Student: The site on this target, a nucleotidyltransferase domain-containing protein from an unclassified Bacillus, mixes greasy side chains with acids, bases and glutamines. How can a small helical binder cover the nonpolar parts without stranding the polar ones away from water?

The target sequence: MHSLMSDFKRPWYIAGGWAVDLYLGYVSREHKDIEIVVFREDQTFLKDYLGKWDIDKVEDRELKSWGREFLHLPVHELHASNKKSGDKFEILLNETEGLEWVYRRDLRVKMPLTEAGSFTPSGLPYLSPLIVLLYKSKHIRPKDQQDFLIIYDKLSSKQKNWLSNALVLQDPEHLWLEKLREQ

The starting minibinder: MSRPTAAELRRAIRAVEAELQAALRESARSGRPDPELAARIARLRLELDRLISEHKEARRRERRQQ

Predicted starting complex, target first:
């Protein structure tokens, strides 16, 4: 993934379960899927950059070929595949407003773009664990619960408050709220 | 037989979470493979999956009764 995207000139981030491990600095569990984030406004740069790849969009719960149209919400999930190498990955189009990352499911939830991602010591960009957990919070799977508990131990009080405030807007009875409010 | 309430399931989830978090902290401290610890983590994840599913269903039932 790093070598494929190393020449991409717009912001991008490793997302999902791999972003959790990049934040931790070690492999915490097995991961099968590769997901990246690219901002919606940069989709044409992405399309040109991946010109040799087959890219499908998820629209109305179906995979459809991404042609030349500019993608708008609710379309946000893309599947890229390369027939020669057999490589596959997912692309999640994320939203911005000015200098802020904005949560597509609730526009009241925002984060400064300078905080939306970080870099490993080797320069690999990954999505903020807060954003990763926010997306996982919608439909918690067992691996998502593990990711939450591991990340929880490394979050500052400010980060815990950010996530707690975001989750309360989604579900005031969200399962993670009690843990986030300890201490 | 009555089914557990959402509140009861939340408490059960918290108990299993505490066990899972302790196991995850032990795994992080060790830094090397431990098959018994890995098996325990896997079992706790499966128990959480079951409890979370039951909690969702209990919330649906309780909302319908309002």
């Amino acid at each position: 993934m790093h070598s494929l995207m190393s020449d991409f000139k717009r912001p991008w981030y490793i997302a999902g379960g791999w972003a959790v491990d990049l934040y931790l600095g070690y492999v915490s569990r097995e991961h099968k899927d590769i997901e990246i984030v690219v901002f919606r406004e940069d989709q044409t740069f992405l399309k040109d950059y991946l010109g040799k790849w087959d890219i499908d969009k998820v629209e109305d719960r179906e995979l459809k070929s991404w042609g030349r149209e500019f993608l708008h919400l609710p379309v946000h999930e893309l599947h890229a595949s390369n027939k020669k190498s057999g490589d596959k990955f997912e692309i999640l189009l994320n939203e911005t407003e000015g200098l802020e990352w904005v949560y597509r499911r609730d526009l009241r939830v925002k984060m400064p773009l300078t905080e939306a991602g970080s870099f490993t010591p080797s320069g690999l960009p990954y999505l903020s664990p807060l954003i990763v957990l926010l997306y996982k919070s919608k439909h918690i799977r067992p691996k998502d619960q593990q990711d939450f508990l591991i990340i929880y131990d490394k979050l500052s009080s400010k980060q815990k408050n950010w996530l707690s405030n975001a989750l309360v807007l989604q579900d005031p009875e969200h399962l993670w709220l009690e843990k986030l409010r300890e201490q | 037989m009555s089914r557990p309430t959402a509140a009861e399931l939340r408490r059960a989830i918290r108990a299993v979470e505490a066990e899972l978090q302790a196991a995850l902290r032990e795994s992080a401290r060790s830094g090397r493979p431990d098959p018994e610890l890995a098996a325990r983590i896997a079992r706790l994840r499966l128990e959480l999956d079951r409890l979370i599913s039951e909690h969702k269903e209990a919330r649906r039932r309780e909302r319908r009764q309002q």

Tutor: It has to match both shape and chemistry, here using two helices laid across the target's helices and loops. All the structures and outcomes we discuss are a model's predictions, plausible but untested by experiment.

Student: Consider the binder's Ala28 to Ser. Does it raise, lower or preserve binding?

Tutor: It is predicted to preserve it. This position on the first helix only grazes the target's Tyr26 with either side chain, so the added hydroxyl seems to have little to do. Ala28 stays.

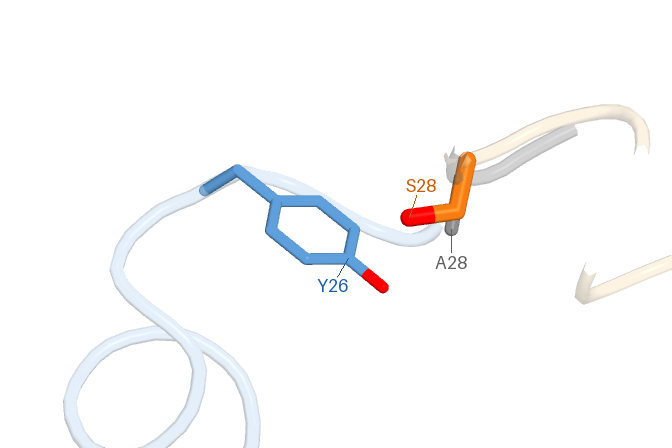
Ala28 to Ser beside the target's Tyr26, with the old side chain gray, the new one orange and target residues blue. These views use one predicted model apiece and draw its polar contacts as dashes; the text follows the consensus of the predictions, so the two can differ.

Student: Does Glu17 to Ser, on the same helix, improve recognition of the target?

Tutor: Yes, predicted recognition improves greatly. Glutamate hydrogen-bonds to the target's Gln145 and rests against it. Serine keeps a hydrogen bond there and packs against the target's Leu149 instead. Elsewhere, the binder's Arg10 gains a salt bridge to Glu173 and its Leu20 reaches Gln146, while its Arg14 loses a bridge to Glu182. A short, neutral side chain may let the helix settle better. Ser17 enters the working design.

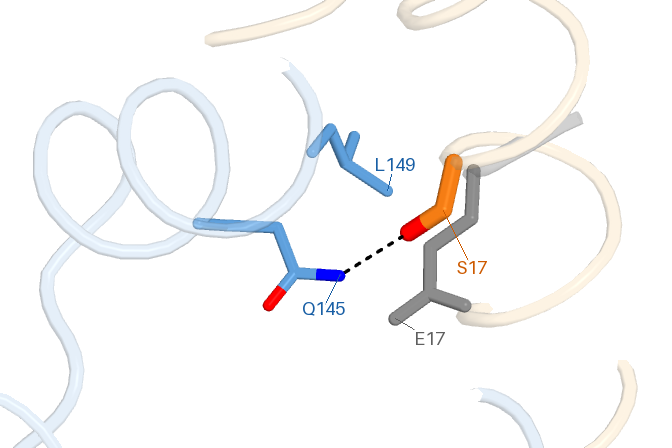
Ser replacing Glu17, with the target's Gln145 and Leu149.

Student: Does Ile52 to Asn, on the second helix, make the binder stickier?

Tutor: No, it is expected to be far less sticky. Isoleucine only brushes the target's Ile140, yet with asparagine the model cannot place the binder reliably. A polar amide probably suits these nonpolar surroundings poorly. We keep isoleucine.

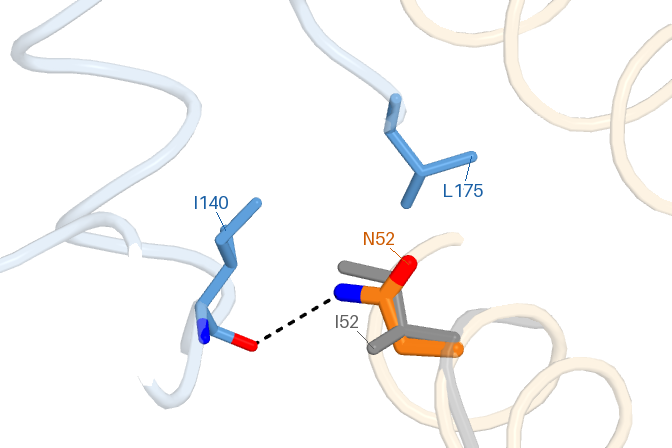
Ile52 to Asn near the target's Ile140 and Leu175.

Student: What does Arg25 to Leu do to binding?

Tutor: It lowers predicted binding sharply. Arg25, on the first helix, forms a salt bridge with the target's Asp153. Leucine cannot pair with a carboxylate, which may be why no dependable bound arrangement emerges. Arg25 remains.

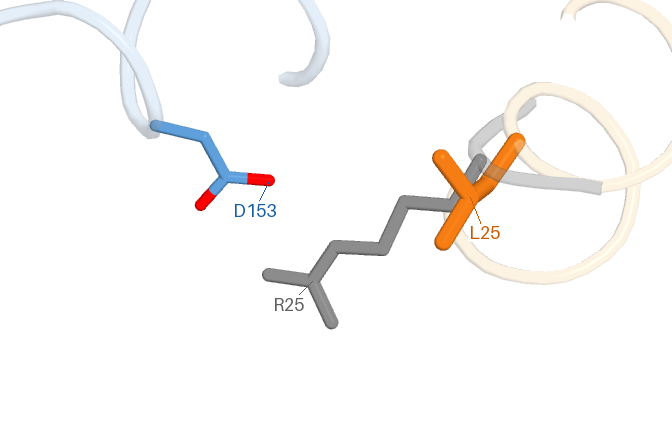
Arg25 to Leu opposite the target's Asp153.

Student: Is the target better recognized with Arg14 to His?

Tutor: No, computed recognition is about the same. Arginine lies against the target's Glu178 and forms a salt bridge with it; histidine also lies against it and offers a hydrogen bond. Either polar partner appears adequate at this spot on the first helix. The working design keeps arginine.

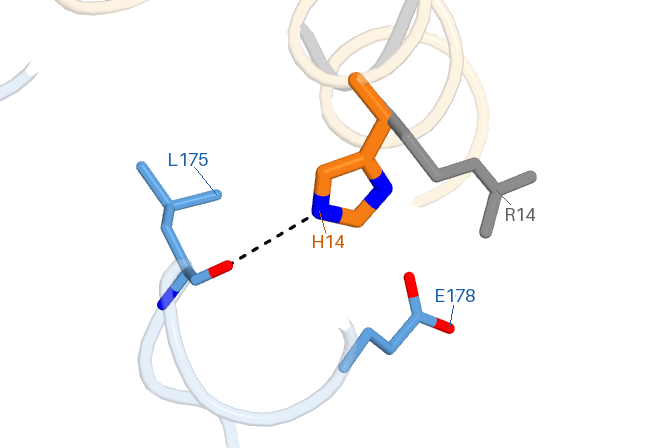
His in place of Arg14, with the target's Leu175 and Glu178.

Student: Do Arg10 to Val and Ala28 to Met together make it stickier?

Tutor: No, far less sticky in the model, which finds no trustworthy fit. Arg10 pairs with the target's Glu173 and lies on Leu175, while Ala28 skims Tyr26. Valine gives up charge and reach, and methionine adds bulk, but we cannot tell which matters. Neither is kept.

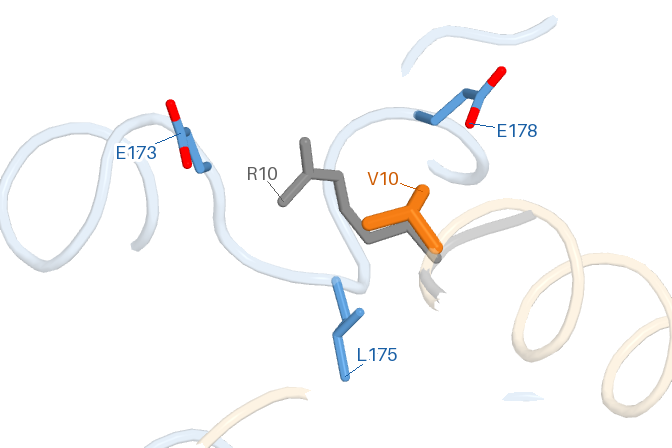
Arg10 to Val, with the variant laid onto the earlier design's pose, near the target's Glu173, Leu175 and Glu178.

Student: Consider Ile52 to Leu. Does binding rise, fall or hold?

Tutor: Predicted binding rises a great deal. Where isoleucine only just reaches the target's Ile140, leucine nestles against Ile140, Arg141 and Pro142. The two are isomers, but leucine branches farther from the backbone, which seems to put its methyl groups where the target can meet them. Leu52 joins Ser17 in the working design.

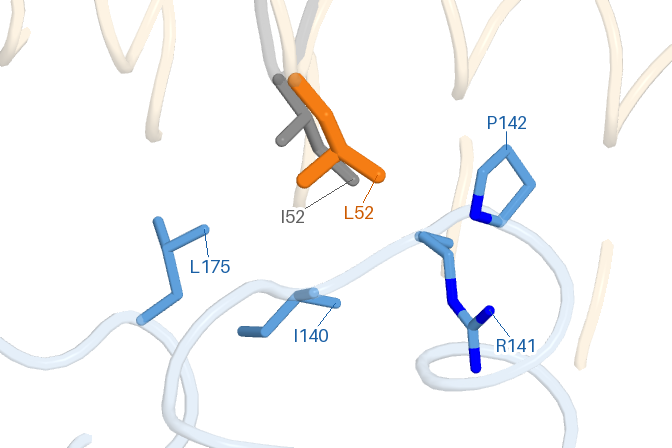
Ile52 to Leu among the target's Ile140, Arg141, Pro142 and Leu175.

Student: Does Leu52 to Phe improve recognition?

Tutor: No, modelled recognition worsens. Phenylalanine retains leucine's partners and also reaches the target's Gln145 and Leu175, so the contacts alone do not explain the decline. Perhaps the rigid ring is too bulky to sit comfortably. Leucine stays.

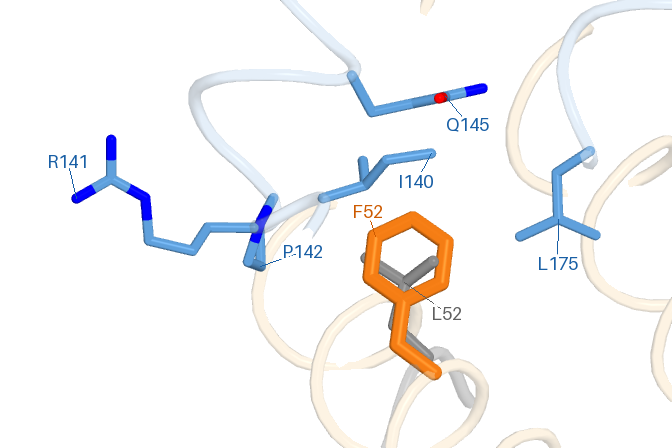
Leu52 to Phe, with the target's Ile140, Arg141, Pro142, Gln145 and Leu175.

Student: Is the binder stickier with Leu48 to Ala?

Tutor: No, it is predicted to be much less sticky. Leu48, a helical turn from Leu52, covers the target's Pro142 and Gln145, whereas alanine makes no lasting contact. The binder's Arg45 also loses touch with Pro142, and its Leu52 with Arg141. This suggests that Leu48 helps seat the whole stretch, and it is retained.

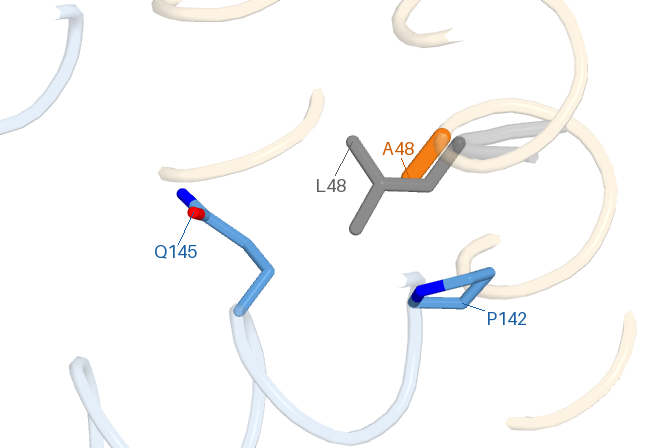
Ala replacing Leu48, beside the target's Pro142 and Gln145.

Student: Take Leu52 to Tyr with Arg59 to Lys. Which way does binding go?

Tutor: Steeply down, by prediction, with no convincing complex. Leu52 sits against the target's Ile140 to Pro142, and Arg59, farther along the second helix, forms salt bridges with the target's Asp171 and Glu173. Tyrosine may crowd its site, and lysine may span the acids less well than arginine's broad guanidinium group. Their effects cannot be separated, and both are set aside.

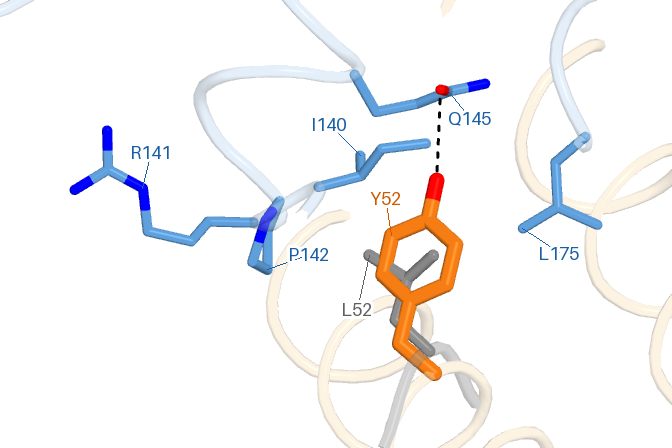
Leu52 to Tyr near the target's Ile140, Arg141, Pro142, Gln145 and Leu175.

Student: With Leu52 now present, does Arg25 to Leu improve recognition?

Tutor: No, predicted recognition is far worse. The salt bridge to the target's Asp153 disappears, and leucine finds no steady partner. The binder's Gln21 also loses its hydrogen bonds to Asp153 and Lys179, and its Arg45 slips off Pro142. Arg25 appears to support a wider polar network, so it stays.

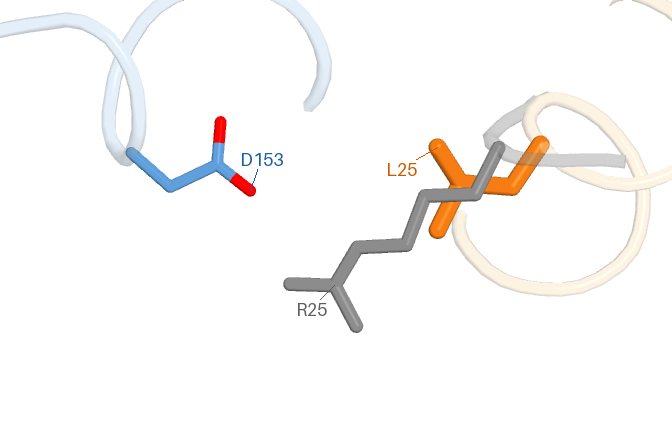
Leu replacing Arg25, beside the target's Asp153.

Student: Does combining Gln21 to Leu with Leu52 to Ala make it stickier?

Tutor: No, far less sticky is the prediction, and the binder's placement becomes uncertain. Gln21, on the first helix, rests on the target's Leu149 and hydrogen-bonds to that residue's backbone, Asp153 and Lys179. A leucine side chain cannot make those bonds, and alanine at 52 offers less surface to Ile140 through Pro142. Either could be responsible, and neither carries forward.

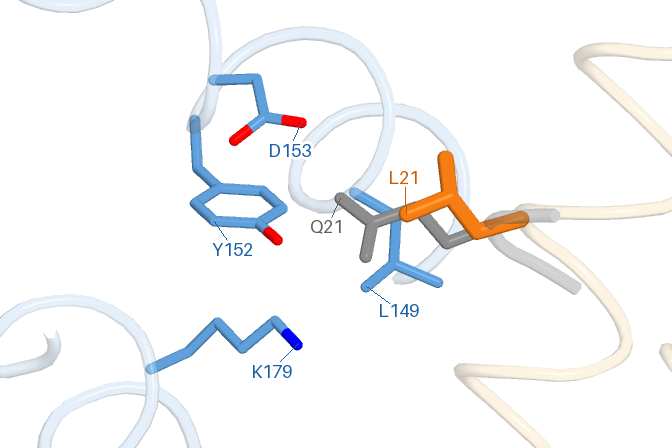
Gln21 to Leu, with the target's Leu149, Tyr152, Asp153 and Lys179.

Student: Consider Ile41 to Leu plus Leu52 to His. Is binding raised, lowered or preserved?

Tutor: Greatly lowered in the model, which settles on no reliable arrangement. Ile41, on the second helix, has no consistent contact with the target. Histidine brings a polar ring to the spot where leucine meets the target's Ile140 to Pro142. That makes it the likelier cause, though the pair does not prove it. The working design is unchanged.

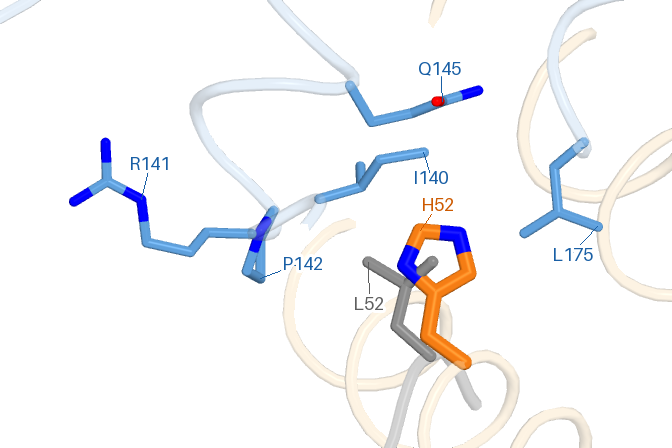
Leu52 to His near the target's Ile140, Arg141, Pro142, Gln145 and Leu175.

Student: Does Ser17 to Gly give better recognition?

Tutor: No, recognition is expected to worsen. Serine's hydrogen bond to the target's Gln145 is lost, and packing on Leu149 dwindles to a light touch. Glycine also tends to loosen helices. Taken with the glutamate result, this suggests a need for something small that can still hydrogen-bond. Ser17 stays.

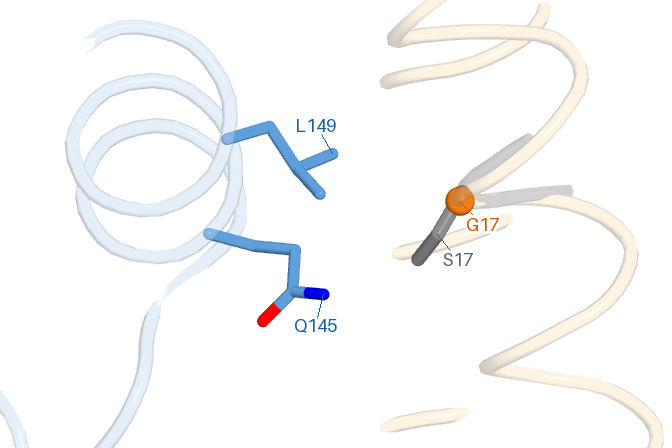
Ser17 to Gly beside the target's Gln145 and Leu149.

Student: Does Leu52 to Glu make the binder stickier?

Tutor: No, computed stickiness falls drastically, and no credible bound position remains. Leucine's snug contact with the target's Ile140, Arg141 and Pro142 probably depends on its hydrocarbon surface. Even with that arginine nearby, a carboxylate would be costly to pull out of water. Leu52 is kept.

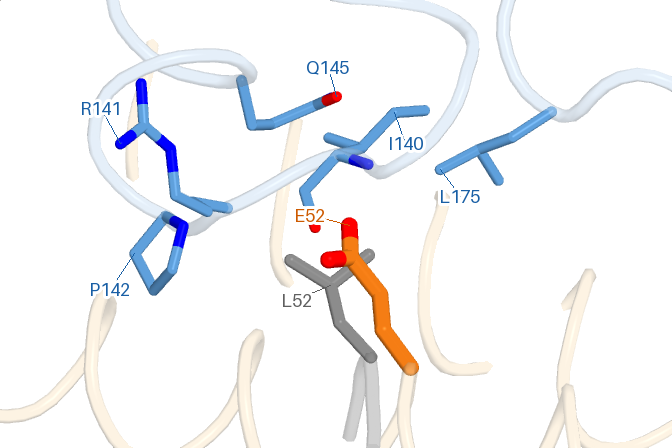
Leu52 to Glu among the target's Ile140, Arg141, Pro142, Gln145 and Leu175.

Student: Consider Gln21 to His with Lys56 to Tyr. Do they raise, lower or preserve binding?

Tutor: They raise predicted binding. Histidine still rests on the target's Leu149 and hydrogen-bonds to its backbone and to Asp153. It gives up the bond to Lys179 but now packs against Asp153 too. On the second helix, lysine scarcely reaches the target's His139, while tyrosine lies against it. Both rings plausibly add close contact, though neither can be credited alone. Both enter the working design.

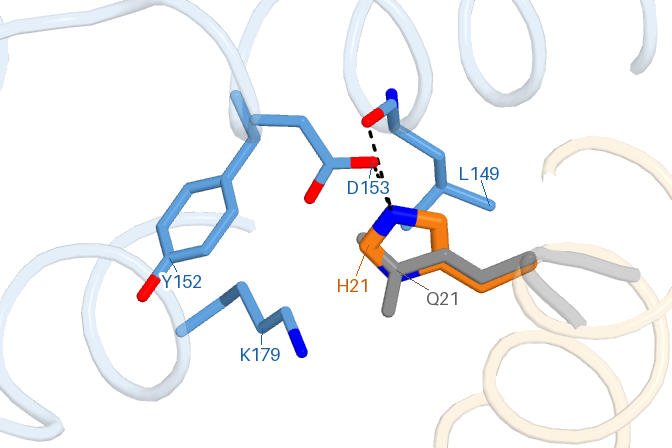
Gln21 to His, with the target's Leu149, Tyr152, Asp153 and Lys179.

Student: Which design is best overall?

Tutor: This last one, carrying Ser17, His21, Leu52 and Tyr56. It is predicted to bind far better than the start, and the model is confident about its interface.

The final sequence: MSRPTAAELRRAIRAVSAELHAALRESARSGRPDPELAARIARLRLELDRLLSEHYEARRRERRQQ

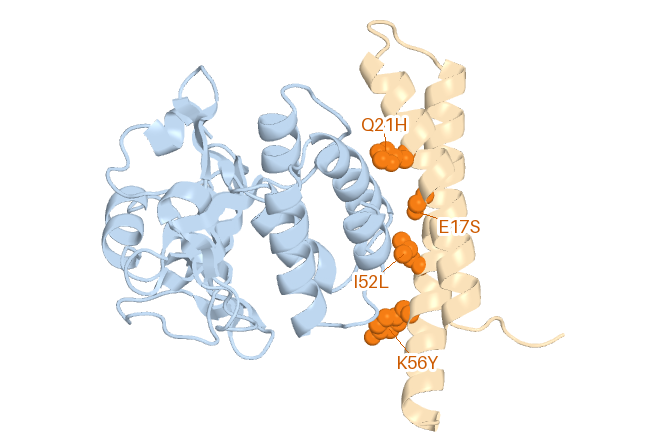
The whole final complex, with the target pale blue, the binder pale orange and side chains that differ from the start as orange spheres.

Student: So what does this target want from a binder?

Tutor: The predictions favor leucines at binder positions 48 and 52, covering the target's Pro142 and its neighbors. Shape matters at 52, where leucine beats both isoleucine and phenylalanine. On the first helix they favor a small hydrogen-bonding residue at 17 for the target's Gln145, and arginine at 25 for Asp153.

With less certainty, because the mutations came in pairs, they favor His21 by the target's Leu149 and Asp153, Tyr56 against His139, and arginines at 10 and 59 facing the acidic loop around Glu173. The binder's Ile13, Leu20, Leu24 and His55 add packing but were never varied. Position 14 accepts arginine or histidine, and 28 alanine or serine.

The changes to avoid, by these predictions, are polar, charged or aromatic side chains at 52, trimming Leu48 to alanine, glutamate or glycine at 17, and trading Arg25's charge for a greasy side chain.